Fitting a nanobody to a helical patch on shikimate kinase

How can a binder cover greasy side chains without stranding the charged groups beside them? This site on shikimate kinase from Streptococcus pyogenes serotype M4 mixes both kinds across a helical surface and a short loop, and polar groups that lose their water generally need new partners. Every structure and effect on binding here is computed, not measured.

The target: MTKVLLGFMGVGKTTVSKHLSMHCKDMDAIIEAKIGMSIAAFFEQHGEIAFRTIESQVLKDLLFTNDNSVIVTGGGVVVLQENRQLLRKNHQHNILLVASFETLYQRLKHDKKSQRPLFLKYSKEAFYEFYQQRMVFYEGLSDLVIRVDHRTPEEVANIIEGY

The starting nanobody: EVQLVESGGGLVQPGRSLTLSCAASGSTSDKIFMGWYRQAPGKQRELVAAIIYGVLLYADSVKGRFTISRDNAKNSIYLQMNSLRPEDTALYYCARHNSGKINNFYWGQGTQVTVSS

Predicted complex (target, then binder):
Amino acid sequence: MTKVLLGFMGVGKTTVSKHLSMHCKDMDAIIEAKIGMSIAAFFEQHGEIAFRTIESQVLKDLLFTNDNSVIVTGGGVVVLQENRQLLRKNHQHNILLVASFETLYQRLKHDKKSQRPLFLKYSKEAFYEFYQQRMVFYEGLSDLVIRVDHRTPEEVANIIEGY
Amino acid sequence: EVQLVESGGGLVQPGRSLTLSCAASGSTSDKIFMGWYRQAPGKQRELVAAIIYGVLLYADSVKGRFTISRDNAKNSIYLQMNSLRPEDTALYYCARHNSGKINNFYWGQGTQVTVSS
Repeated sequence: MTKVLLGFMGVGKTTVSKHLSMHCKDMDAIIEAKIGMSIAAFFEQHGEIAFRTIESQVLKDLLFTNDNSVIVTGGGVVVLQENRQLLRKNHQHNILLVASFETLYQRLKHDKKSQRPLFLKYSKEAFYEFYQQRMVFYEGLSDLVIRVDHRTPEEVANIIEGY
Repeated sequence: EVQLVESGGGLVQPGRSLTLSCAASGSTSDKIFMGWYRQAPGKQRELVAAIIYGVLLYADSVKGRFTISRDNAKNSIYLQMNSLRPEDTALYYCARHNSGKINNFYWGQGTQVTVSS
């Protein structure tokens, strides 16, 4: 069964995936390859609604393939209710990574590789509100929830490998 | 190594309609981004309309006047252009995204649309 790796930005989904023996599919990269431009450029040119519709179709295709891969998702995949319904049906195979806001904030603040417009746009207080709103969307989507505070990516991957 | 062949361009009077066709040499599907771009003399190439997963994308200047469609059995896309204006005068290109690489498109040679009295 296809597994889905869920979590807020900065929680370490991509880094953890690099330590998995399973084949990992980066959903944002797949979307960018299909649309021929960055997600940021697509949002600017065509808007969020068009992007979320394409995102939902890609999610459906990846889940329907039903191989033994792990889908690594962007933090916004849970925004549409339709996507949450699809993910909820796969709850036995989904993995949610969670961290405290402070852990996420410090990781994002010190991440030199990532240019995350939403993180850069907000004050710390506004970003906390955004985090709280997003975390509600993850409720009930995954039977396995892994807290990444005080764990290495290797330790997190080992828990996933045993699941 | 997809070849794209546009057809249906021509000279038309303002207010008239024209249908552009683009046939692809390789298979197409709803999952493949395909679209129409246009370039007027001295201007940058701009997206006119595109389709992927049944999502229809249009430039603001053509919304309500132009309709993109796809026929996967014929490996083709079409652009129905209604209520044509002189500002629509351009060389129209069919484009298909080369799956797996960002900013990599196959392009046709283009078909000229001229809207003039």

Residues are numbered sequentially along each chain, without an antibody scheme. Each step mutates the working design, the best nanobody so far, and is compared with it.

1. What does L to I at position 57 do? The mutant is predicted to bind far worse. In CDR2, L57 rests against target F42 and H46, whereas with I57 the nanobody cannot be placed reliably. The two side chains are equal in size, so branching nearer the backbone may spoil the fit against these rings.

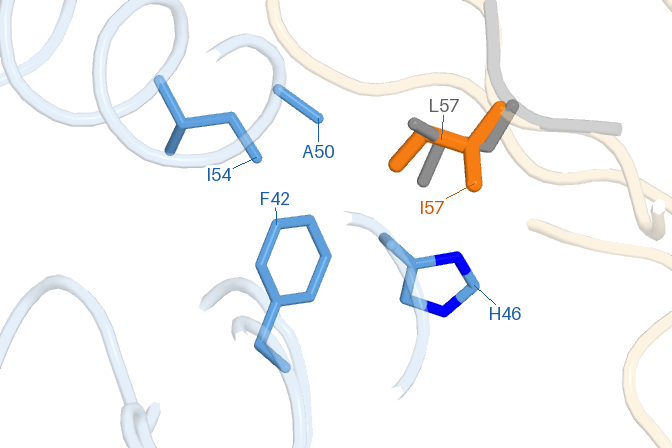
L to I at position 57 with target F42, H46, A50 and I54, showing the old side chain in gray, the new in orange and target residues in blue. Each close-up shows one of several predicted models, with close polar atoms joined by dashes; only those that persist from model to model count as bonds in the text.

2. How does K to R at position 31 fare? Computed binding goes down sharply. K31, in CDR1, forms a salt bridge with target D61. Arginine keeps the charge, yet the complex becomes uncertain, perhaps because its broad, flat tip needs a different geometry.

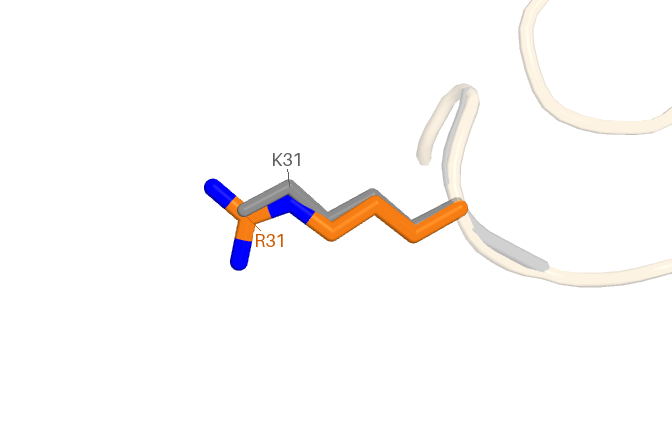
Close-up of K to R at binder position 31.

3. What about K to L at position 31? This is computed to be highly unfavorable. Leucine cannot pair with target D61, and no dependable arrangement emerges. Hydrophobic bulk is apparently no substitute for lysine's amine.

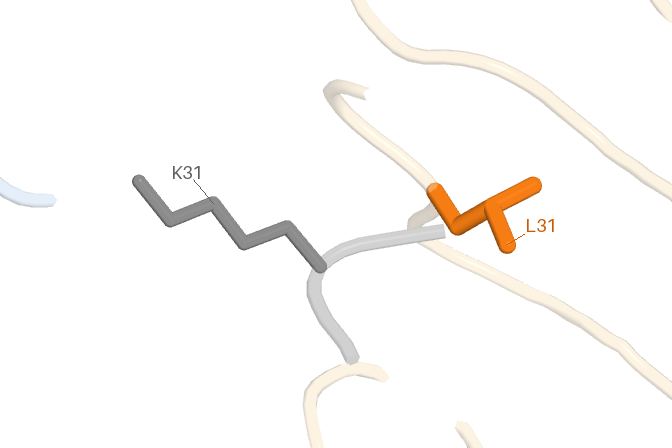
Close-up of K to L at binder position 31.

4. What follows from H to P at position 97? The modelled interface deteriorates badly. H97, in CDR3, lies against target A33 and hydrogen-bonds to its backbone. Proline cannot donate that bond and restricts the loop, either of which could explain why the docking becomes unclear.

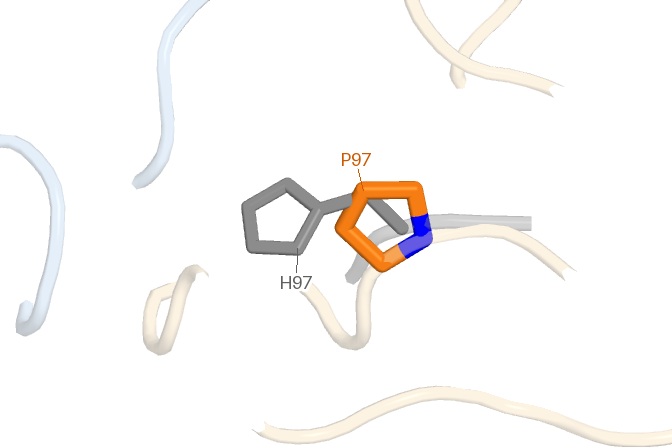
Close-up of H to P at binder position 97.

5. Where does Y to L at position 53 lead? It comes out far behind in the prediction. Y53, in CDR2, covers target Q57 and V58 and hydrogen-bonds to D61. Leucine lacks both ring and hydroxyl, a plausible reason why no convincing placement remains.

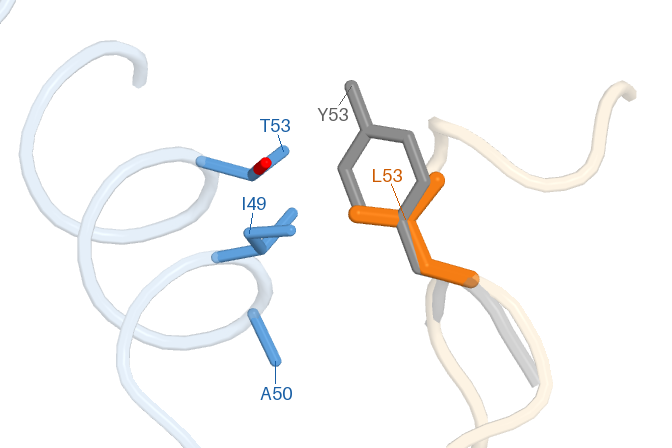
Y to L at position 53 with target I49, A50 and T53, the old binder overlaid on the new pose.

6. How does K to Y at position 31 compare? It is predicted to bind much worse. Tyrosine could in principle hydrogen-bond to target D61, but it cannot reproduce the salt bridge, and the nanobody's position is left in doubt.

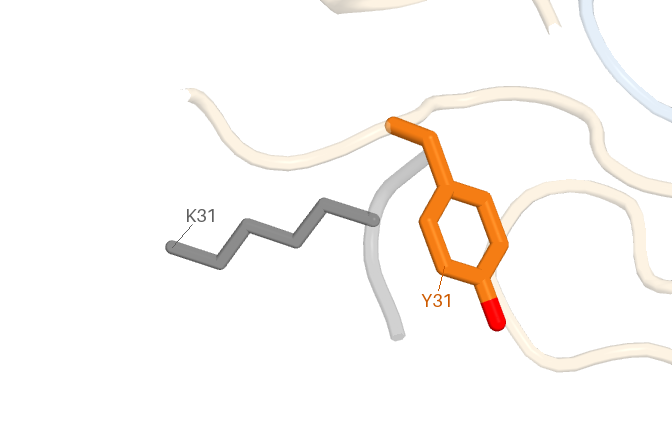
Close-up of K to Y at binder position 31.

7. And K to N at position 31? Computed binding goes down steeply. Asparagine is neutral and probably too short to reach target D61, and the complex is again poorly defined. Together, these replacements suggest that lysine's charge and slender shape both matter.

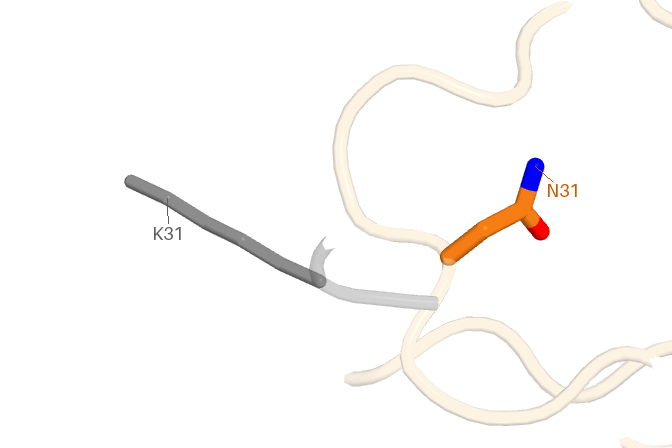
Close-up of K to N at binder position 31.

8. What happens with F to L at position 33? The mutation is computed to be very unfavorable. F33, in CDR1, leans on target K34 and I35. The smaller leucine may leave a gap in this setting, though the model is too uncertain to show its contacts.

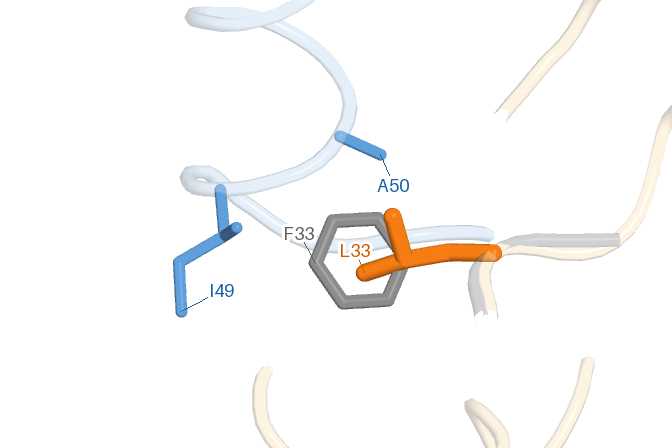
F to L at position 33 with target I49 and A50, the old binder overlaid on the new pose.

9. What is the effect of Y to F at position 53? The modelled interface deteriorates severely. Only the hydroxyl is removed, yet the nanobody loses its well-defined seat. Its hydrogen bond to target D61 therefore seems important in this design.

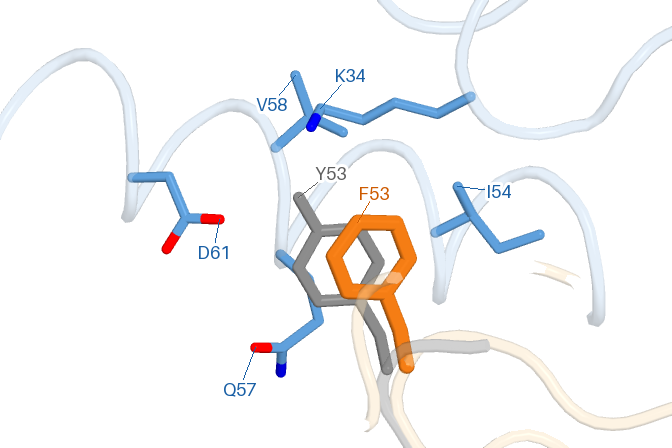
Y to F at position 53 with target K34, I54, Q57, V58 and D61.

10. What comes of combining K to Q at position 31, Y to N at 53, V to N at 55 and F to N at 105? The combination is predicted to bind far worse. Besides K31 and Y53, it removes V55, which sits on target T53 and I54, and F105, which grazes target G36. No trustworthy new contacts can be assigned. Lost charge and hydrophobic surface are likely causes, but no single mutation can be blamed. The starting nanobody remains the working design.

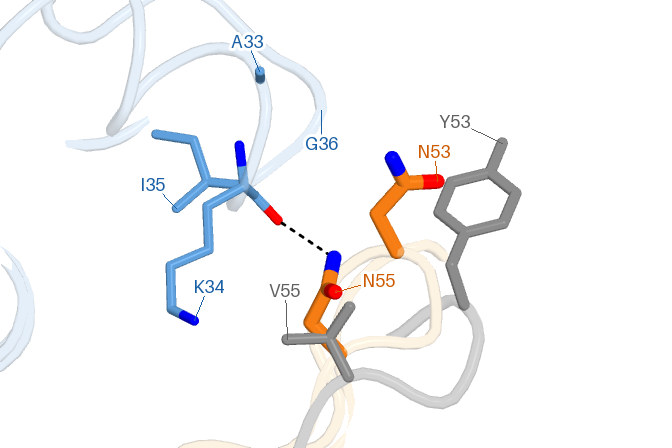
Y to N at position 53 and V to N at 55 with target A33, K34, I35 and G36, the old binder overlaid on the new pose.

11. How does S to E at position 99 fare? Computed binding goes up. S99, in CDR3, has no consistent partner, while E99 forms a salt bridge with target K34. Added reach and a complementary charge probably account for the gain. E99 joins the working design.

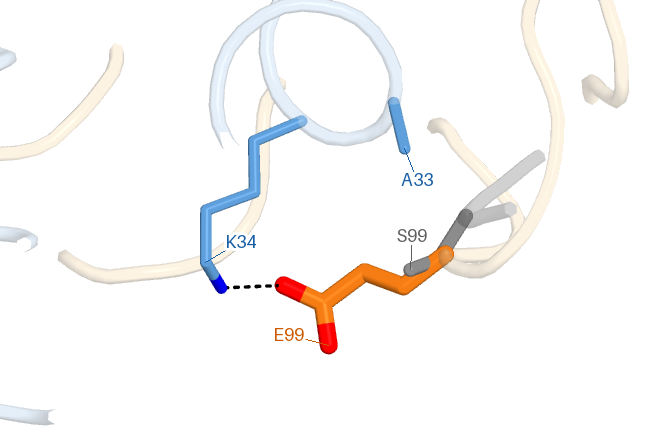
S to E at position 99 with target A33 and K34.

12. What about F to L at position 33, G to T at 54, H to P at 97 and K to R at 101 together? This set comes out far ahead in the prediction. L33 keeps the contact with target I35 and adds a backbone-to-backbone hydrogen bond with K34. In CDR2, T54 touches and hydrogen-bonds to target Q57, where glycine had no regular contact. P97 gives up histidine's contacts with target A33 and K34 and rests on G36. K101 only brushed target A33, and R101 has no lasting partner. Elsewhere, binder K31 gains a backbone hydrogen bond with target K34, binder N103 pairs backbones with target G36, and the E99 salt bridge is lost. Since L33 and P97 each scored poorly alone in the starting nanobody, the gain may reflect a joint resettling of the loops. All four mutations are carried forward.

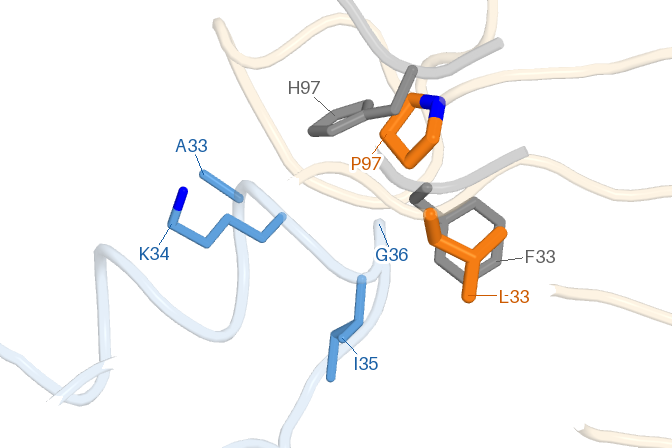
H to P at position 97 and F to L at 33 with target A33, K34, I35 and G36.

13. What follows from S to D at position 29, N to D at 98, G to K at 100 and I to V at 102? Computed binding is essentially unchanged. The first three positions make no persistent target contact before or after. In CDR3, V102 still meets target E32 and M37 but no longer G36. Binder E99 now touches target A33, and binder Y53 loses its hydrogen bond to D61. These shifts may be minor or may cancel, and the working design stays as it is.

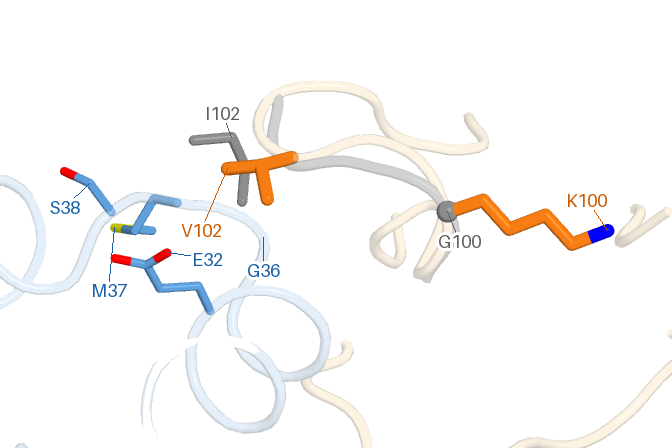
I to V at position 102 and G to K at 100 with target E32, G36, M37 and S38.

14. What does Y to F at position 53 do in the current working design? The modelled interface improves slightly. The ring stays on target Q57 and V58, gives up D61 and gains I54, while binder K31 loses its backbone hydrogen bond with target K34. The contrast with step 9 suggests that the mutations adopted since then make the hydroxyl dispensable. F53 is kept.

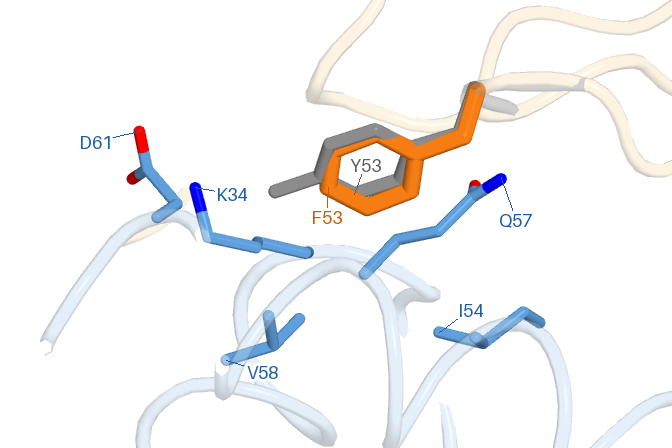
Y to F at position 53 with target K34, I54, Q57, V58 and D61.

The best design overall carries L33, F53, T54, P97, E99 and R101, and is predicted to bind far better than the start, with a confidently modelled interface.

Its sequence: EVQLVESGGGLVQPGRSLTLSCAASGSTSDKILMGWYRQAPGKQRELVAAIIFTVLLYADSVKGRFTISRDNAKNSIYLQMNSLRPEDTALYYCARPNEGRINNFYWGQGTQVTVSS

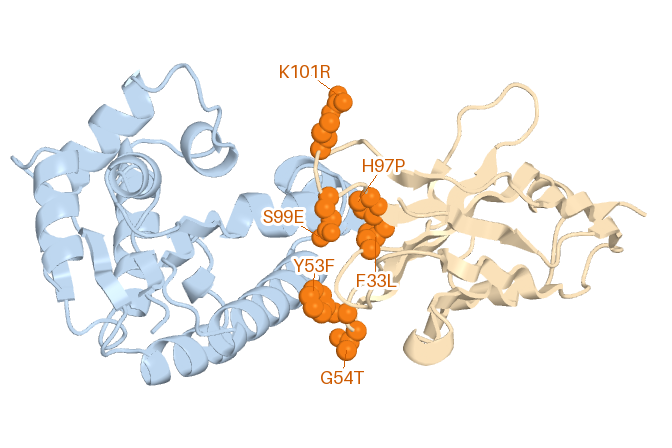
The whole final complex, with the target pale blue, the binder pale orange and side chains that differ from the start as orange spheres.

What, then, does this target want? The predictions favor lysine at binder position 31, opposite target D61, beside a hydrophobic CDR2: I52 on target K34 and I54, an aromatic ring at 53 on Q57 and V58, V55 on T53 and I54, and leucine at 57 on F42 and H46.

Along target E32 to M37, they favor nonpolar side chains at binder positions 33, 97, 102 and 105, supported by backbone hydrogen bonds from L33 and N103. L33, T54, P97 and R101 are best treated as a set. Glutamate at 99 is computed to help when introduced, although its salt bridge does not persist.

The predictions argue against replacing K31, putting isoleucine at 57 or leucine at 53, and swapping several contact residues for polar amides at once. They also discourage introducing L33, P97 or F53 alone into the starting nanobody, since each is favored only in the company of other mutations.